User: How does a small helical binder hold on to a surface that mixes greasy side chains with polar and positively charged ones? The target is maestro heat-like repeat-containing protein family member 2B from Palaeognathae, possibly a single domain of it.

Target: MVSVVSRCAESHFQLALSLVKEFTGTLKRKKSKARRTRATRAALLVMYGRMALRAPREQLLARVERDVVANVLQLYREGCQDAQLKLSLVQSVTEISLAIQAAGAGPRFELCCKRELLQTLLEVIQEEPQESPVHPRALVAMQQLSKLKPRLSREENRHLLAQCCQGIGRRRWLLHAHR

Starting binder: SRKRRNKSDIKFLITLIVIMKNQGFIDEREMKKLLKMIERMRKNGDPGDFSRILEEIFKRIRR

The predicted pose of the binder on its target:
Amino acid sequence: MVSVVSRCAESHFQLALSLVKEFTGTLKRKKSKARRTRATRAALLVMYGRMALRAPREQLLARVERDVVANVLQLYREGCQDAQLKLSLVQSVTEISLAIQAAGAGPRFELCCKRELLQTLLEVIQEEPQESPVHPRALVAMQQLSKLKPRLSREENRHLLAQCCQGIGRRRWLLHAHR
Amino acid sequence: SRKRRNKSDIKFLITLIVIMKNQGFIDEREMKKLLKMIERMRKNGDPGDFSRILEEIFKRIRR
Repeated sequence: MVSVVSRCAESHFQLALSLVKEFTGTLKRKKSKARRTRATRAALLVMYGRMALRAPREQLLARVERDVVANVLQLYREGCQDAQLKLSLVQSVTEISLAIQAAGAGPRFELCCKRELLQTLLEVIQEEPQESPVHPRALVAMQQLSKLKPRLSREENRHLLAQCCQGIGRRRWLLHAHR
Repeated sequence: SRKRRNKSDIKFLITLIVIMKNQGFIDEREMKKLLKMIERMRKNGDPGDFSRILEEIFKRIRR
């Protein structure tokens, strides 16, 4: 017998996910006013992170790739990628990563999209100007992702670190490290 | 603003070191060594220390 508490928690996550997916579909079909569309898109990114934090453990781990991360990436790619959308993306990725960690993902769980998320964060860092408030938040997101499986190869980590330095350090430091 | 830039640089280096630790490229002892170098950079304020710490980080990745 399933307890009322367990069923309510499952229903809330599934309902929230369905509503957010429906709003996402509406954004794709209509040209709404740019400011309202930008605000809605940023809010949806934040909501995906918040839903992940509240999700039942088993449902999160089963659905996070297709139903959370894929939608977050799609929302970001289809939007106007200003600083606010970048902050919302970074917040969402951080919260999703924390949710996976809190769910007790064991050594068997691997986040297949980890590399794609890291690449997106590198692009955010490289696109933002020096001293942007996005940079420290993007680094926090990368740090949280680094706790998740799979491990990157030595060469992938070197590339990641070099790209972070290029984006933040404005290239002059990377010439010494490239050897 | 110089003080803000130095704090931002310190946070950046710490993040890189933690990423390396999480990925298994350095152990706790190596991380503590690098953190000590960062603490000296914070106290001295020498911009050349940033480059030296970066070189140490990449040297460990290449091993």

Reply: It has to cover the nonpolar patches without stranding polar groups away from water. Every structure here is modelled, and every effect on binding is a computational judgment of that interface, with nothing measured.

The starting design, our first reference, meets the target mainly through its first and third helices. All changes are in the 63-residue binder, and residues numbered above 100 belong to the target.

User: What happens with isoleucine 19 to asparagine and arginine 60 to asparagine?

Reply: Predicted binding is weaker, with no reliable placement of the binder. In the reference, Ile19 in the first helix rests against Met142 and Ser146, while the backbone of Arg60 in the third hydrogen-bonds to Arg154. Polar asparagine may suit the methionine poorly, but the two changes cannot be separated.

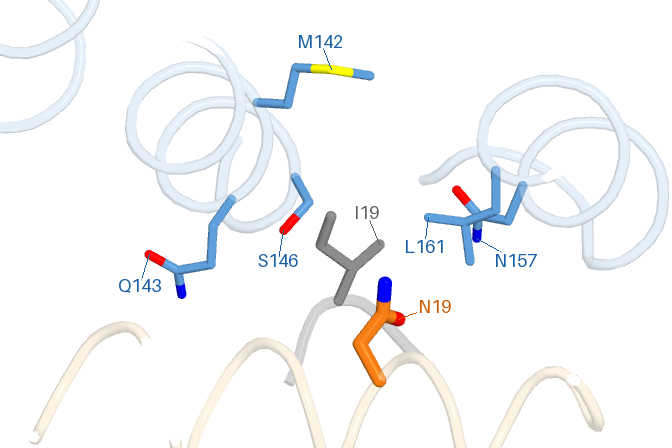
Isoleucine 19 to asparagine near Met142 and Ser146, with the old side chain gray, the new one orange and target residues blue. Each close-up shows one of several predicted models, with close polar atoms joined by dashes; the discussion ignores those that don't recur across predictions.

User: And arginine 5 to glycine, valine 18 to isoleucine and arginine 60 to tryptophan?

Reply: These also weaken predicted binding and leave the placement uncertain. Glycine cannot form Arg5's salt bridge to Glu131 and may loosen the first helix. Val18's contact with Gln143 or Arg60's with Arg154 could also be disturbed.

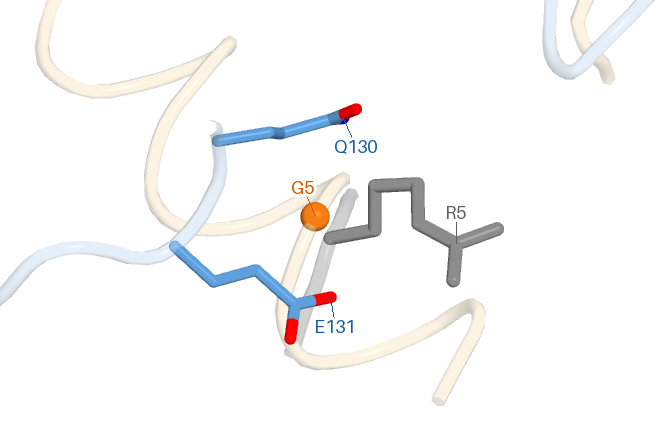
Arginine 5 to glycine, with Gln130 and Glu131.

User: What about threonine 15 to asparagine alone?

Reply: The prediction is weaker binding, without a dependable pose. Thr15 lies against Leu139, and asparagine's longer polar side chain probably fits badly beside that leucine.

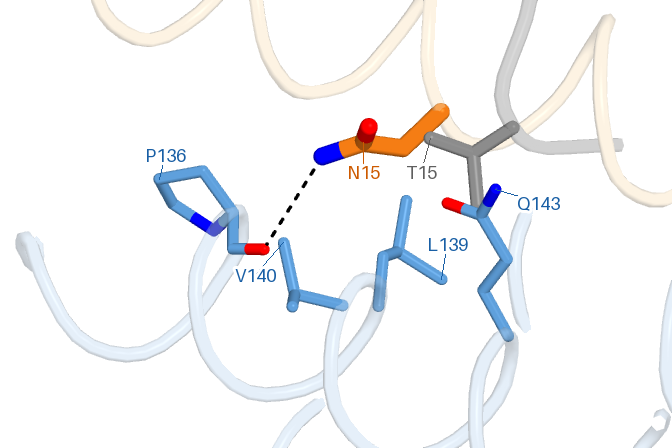
Threonine 15 to asparagine near Leu139 and Gln143.

User: What does lysine 11 to phenylalanine do?

Reply: Predicted binding becomes much stronger, making this the reference. Lys11, in the first helix, has no lasting partner, whereas Phe11 settles against Pro136 and Leu139. The ring apparently covers a nonpolar patch that lysine leaves unused. Farther along, Gln23 gains a hydrogen bond to Asn157.

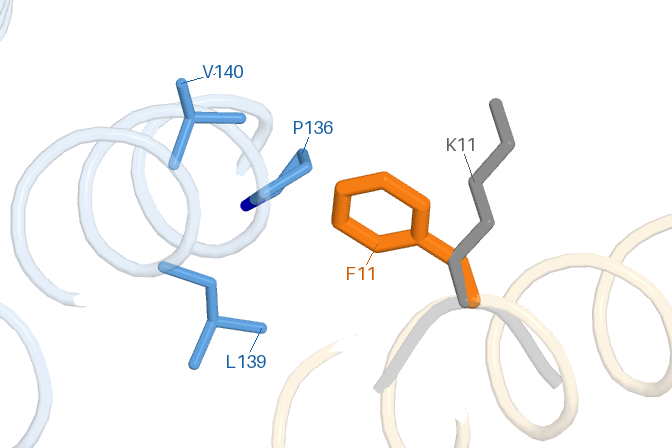
Lysine 11 to phenylalanine, with Pro136, Leu139 and Val140.

User: How about glutamine 23 to glutamate with serine 51 to tyrosine?

Reply: The pair strengthens predicted binding and joins the reference. At the end of the first helix, Glu23 keeps glutamine's hydrogen bond to the Leu152 backbone, gives up those to Ser146 and Asn157, and forms a salt bridge with Lys114. In the third helix, Tyr51 reaches Trp173, where serine had no steady partner. Either charge pairing or aromatic packing could explain the gain.

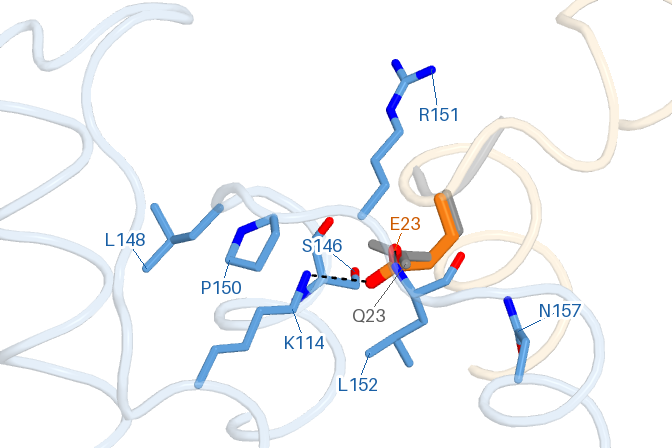
Glutamine 23 to glutamate near Lys114, Ser146 and Leu152.

User: And next door, asparagine 22 to glutamate?

Reply: Binding is predicted to be much weaker, and no convincing pose emerges. Asn22 hydrogen-bonds to Ser146 and lies against Lys147. A nearby lysine might seem to invite an acid, but glutamate is longer and cannot donate a hydrogen bond, which may spoil the fit with the serine.

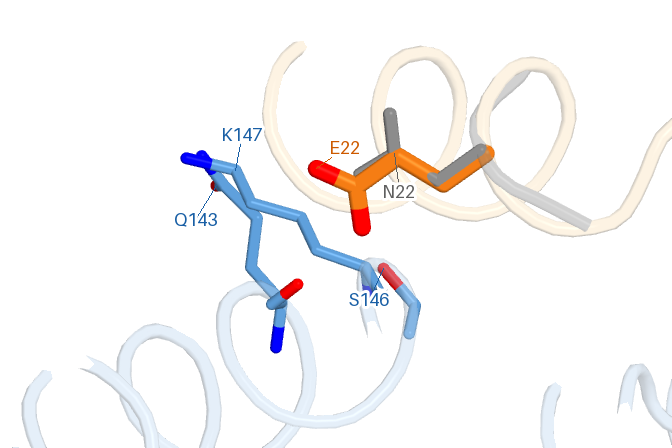
Asparagine 22 to glutamate, overlaid on the earlier pose, with Gln143, Ser146 and Lys147.

User: What comes of phenylalanine 12 to leucine?

Reply: Predicted binding is far weaker. Phe12, in the first helix, sits among Leu139, Cys164, Cys165 and Ile168. Leucine touches Pro136 but leaves both cysteines, and the binder shifts, losing the Asp9 salt bridge to Arg170 and the packing of Phe11 on Leu139 and Leu16 on Leu161. Being hydrophobic seems insufficient without the ring's size and shape.

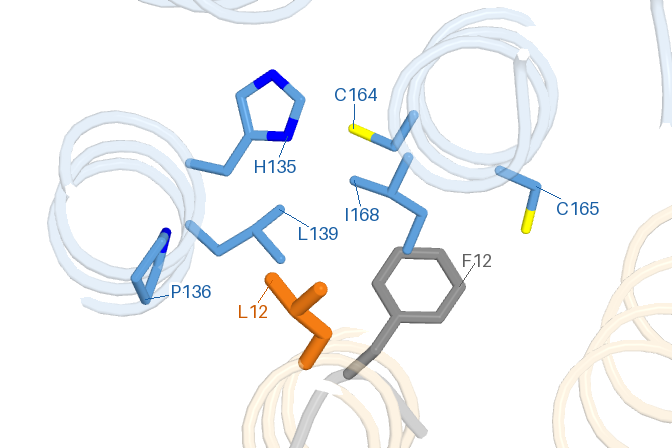
Phenylalanine 12 to leucine among Leu139, Cys164, Cys165 and Ile168.

User: What about arginine 4 to lysine?

Reply: Predicted binding is essentially unchanged, so the reference stays. Near the binder's start, Arg4 only grazes Glu131, and lysine keeps the charge without a regular partner.

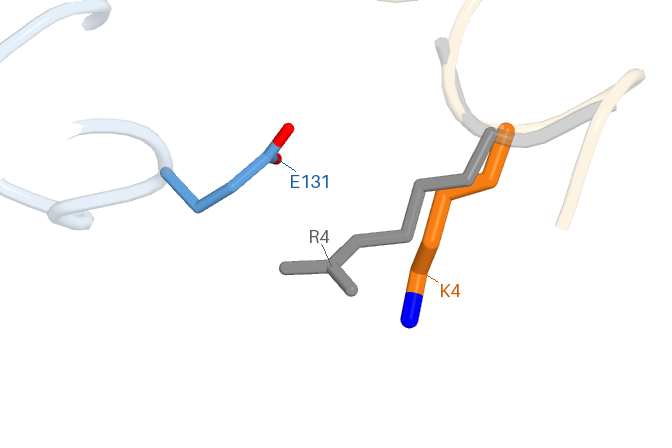
Arginine 4 to lysine, with Glu131.

User: Suppose we combine phenylalanine 11 to isoleucine, isoleucine 19 to lysine and arginine 62 to glutamine?

Reply: The result is much weaker predicted binding, with no trustworthy pose. The ring covering Pro136 and Leu139 is gone, and a charge replaces the isoleucine against Met142, Gln143 and Ser146. Both are plausible causes, more so than Arg62, which only brushes the target, but none is isolated.

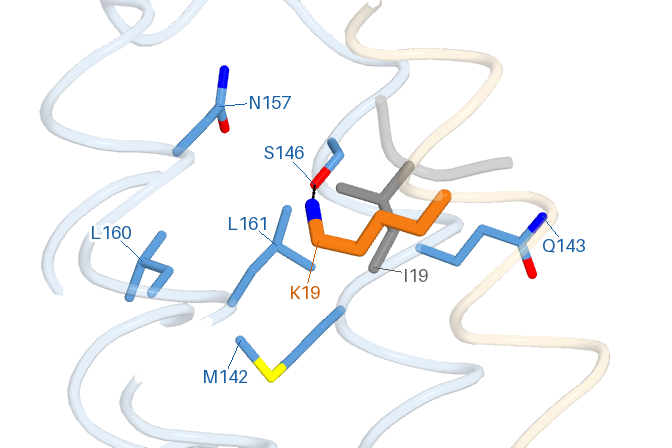
Isoleucine 19 to lysine near Met142, Gln143 and Ser146.

User: And leucine 16 to alanine with arginine 63 to tyrosine?

Reply: Predicted binding holds about level, and neither is kept. Ala16 still touches Leu161, so leucine's bulk may be dispensable. At the binder's tail, Tyr63 removes a positive charge beside Arg154 but also loses that contact. Elsewhere, Thr15 gains a hydrogen bond to Gln143 while Ile61 loses its backbone bond to Arg154.

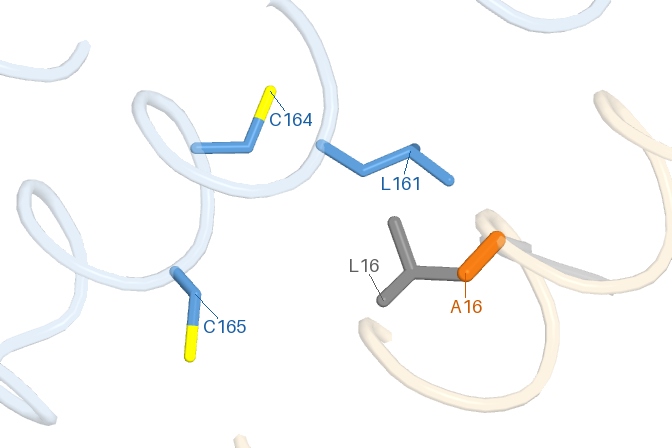
Leucine 16 to alanine, with Leu161, Cys164 and Cys165.

User: What of phenylalanine 25 to glutamate and tyrosine 51 to phenylalanine?

Reply: There is little difference in predicted binding, so the reference stands. In the loop after the first helix, Phe25 lies along Ser153, Arg154 and Asn157. Glutamate instead forms a salt bridge with Arg154 and a hydrogen bond to Asn157, perhaps an even trade. Phe51 still meets Trp173, a contact that needs no hydroxyl.

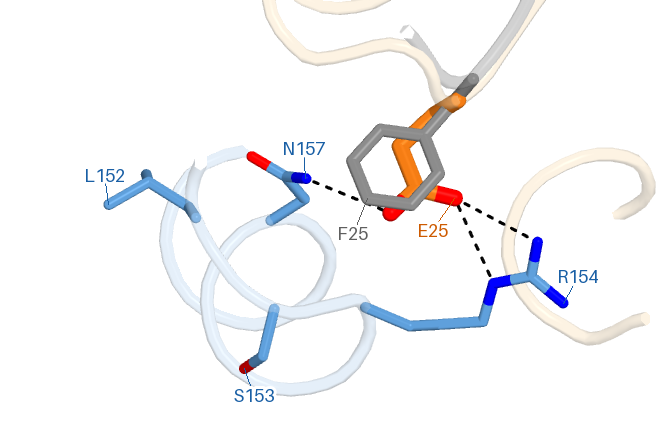
Phenylalanine 25 to glutamate beside Ser153, Arg154 and Asn157.

User: How do threonine 15 to serine and glycine 48 to glutamate fare?

Reply: Predicted binding is stronger, and both enter the reference. Ser15 keeps the Leu139 contact and adds a hydrogen bond to Gln143, so a small hydroxyl side chain seems to fit where asparagine did not. In the third helix, Glu48 forms a salt bridge with Arg172 that glycine cannot offer. Either change could be responsible.

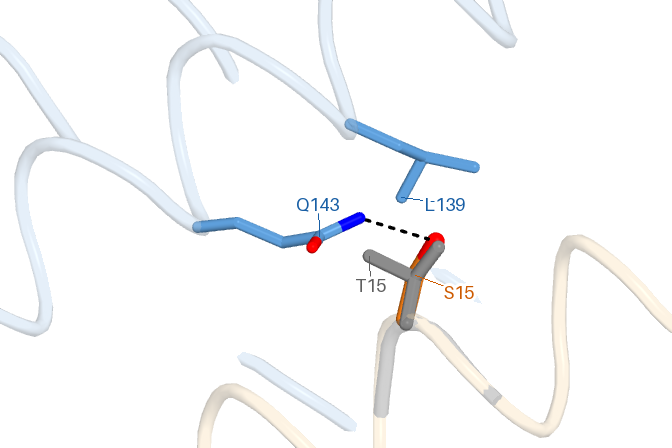
Threonine 15 to serine, with Leu139 and Gln143.

User: What about phenylalanine 58 to tryptophan, isoleucine 61 to valine and arginine 62 to aspartate?

Reply: Together they give stronger predicted binding and become the reference. At this end of the third helix, Trp58 retains Arg158, Leu161 and Trp173 as neighbors but trades Ala162 and Cys165 for His178. Val61 stays against Arg158, exchanges Leu161 for Asn157 and loses the backbone bond to Arg154. Asp62 replaces arginine's contact with His178 by a salt bridge to Arg158. That charge reversal suits a basic surface, though its share is unknown.

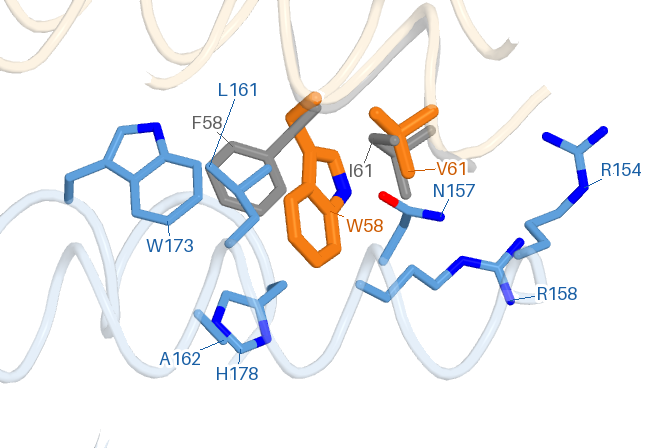
Phenylalanine 58 to tryptophan and isoleucine 61 to valine near Asn157, Arg158, Leu161, Trp173 and His178.

User: And valine 18 to isoleucine with methionine 20 to alanine?

Reply: Predicted binding hardly moves, and neither is carried forward. Ile18 meets Gln143 just as valine does, while Ala20 gives up methionine's contact with Asn157. Both first-helix positions look tolerant, unless their effects cancel.

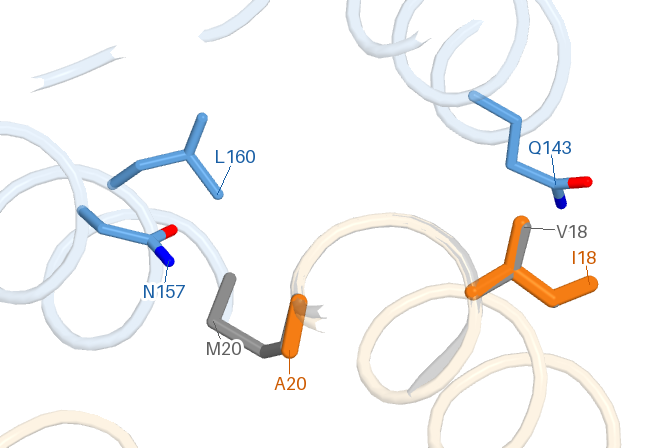
Valine 18 to isoleucine and methionine 20 to alanine, with Gln143, Asn157 and Leu160.

User: What follows from arginine 2 to glutamate and isoleucine 57 to phenylalanine?

Reply: This step weakens predicted binding. Position 2 has no stable target contact either way. Ile57, in the third helix, touches Leu161, and the larger phenylalanine loses that contact, perhaps because its rigid ring cannot fit the same space.

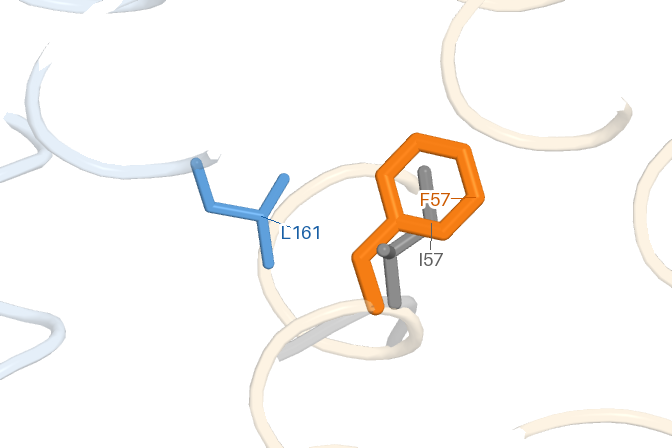
Isoleucine 57 to phenylalanine, with Leu161.

User: How about glutamate 23 to arginine and aspartate 62 to tyrosine?

Reply: Much weaker binding is predicted. The salt bridges to Lys114 and Arg158 both disappear. Arg23 hydrogen-bonds to Gln143 and Asn157 instead, and Tyr62 to His159, but the binder shifts, separating Asp9 from Arg170 and Phe11 from Leu139. The acids may help hold it in register.

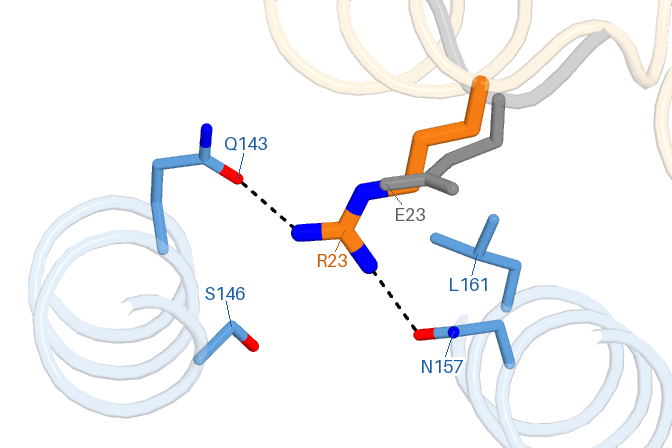
Glutamate 23 to arginine, with the old binder overlaid on the new pose, near Gln143, Ser146 and Asn157.

User: And arginine 2 to glutamate by itself?

Reply: Predicted binding stays about the same, as does the reference. Neither side chain engages the target, which points to Phe57 as the likely cause of the earlier pair's loss.

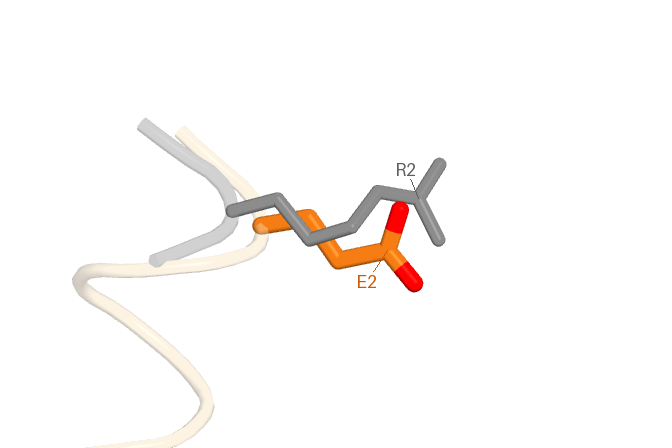
Arginine 2 to glutamate, with no target residue close enough to draw.

User: What does phenylalanine 12 to arginine do?

Reply: Predicted binding comes out weaker. Arginine still reaches Leu139, Cys164 and Ile168 and hydrogen-bonds to the Cys164 backbone. Like leucine, however, it loses Cys165, and the Asp9 salt bridge to Arg170 breaks. Its long chain probably replaces the ring only in part, while bringing charge into a nonpolar pocket.

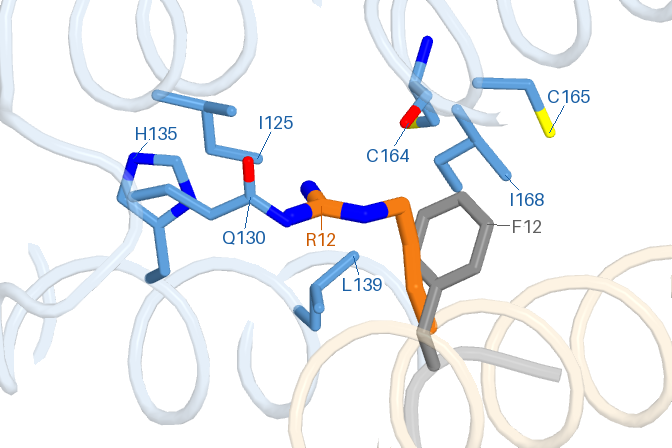
Phenylalanine 12 to arginine among Leu139, Cys164, Cys165 and Ile168.

User: Which design comes out best, and what does this target want?

Reply: The best is the reference carrying Phe11, Ser15, Glu23, Glu48, Tyr51, Trp58, Val61 and Asp62. Its interface is confidently modelled, and predicted binding is much stronger than at the start.

Final binder: SRKRRNKSDIFFLISLIVIMKNEGFIDEREMKKLLKMIERMRKNGDPEDFYRILEEIWKRVDR

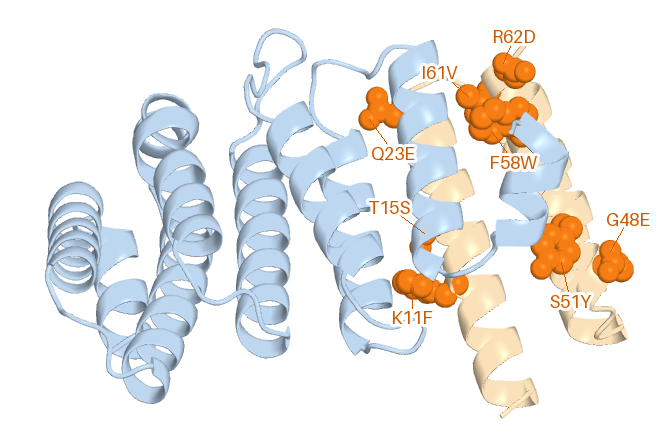
The whole final complex, with the target pale blue, the binder pale orange and side chains that differ from the start as orange spheres.

The predictions favor a nonpolar center with acids around it. The clearest evidence is for phenylalanine at binder position 11, covering Pro136 and Leu139, and at 12, reaching Cys164, Cys165 and Ile168. They also favor a small hydroxyl side chain at 15 and asparagine at 22 beside Ser146.

Combined changes give less certain support to isoleucine at 19 against Met142 and at 57 against Leu161, aromatic rings at 51 and 58 near Trp173, and acids at 23, 48 and 62 facing Lys114, Arg172 and Arg158. Positions 2, 4, 16, 18, 20 and 25 appear more forgiving.

The predictions argue against replacing the ring at 12, putting asparagine at 15 or glutamate at 22, and probably against a polar residue at 19, a ring at 57, or giving up the acids at 23 and 62 together.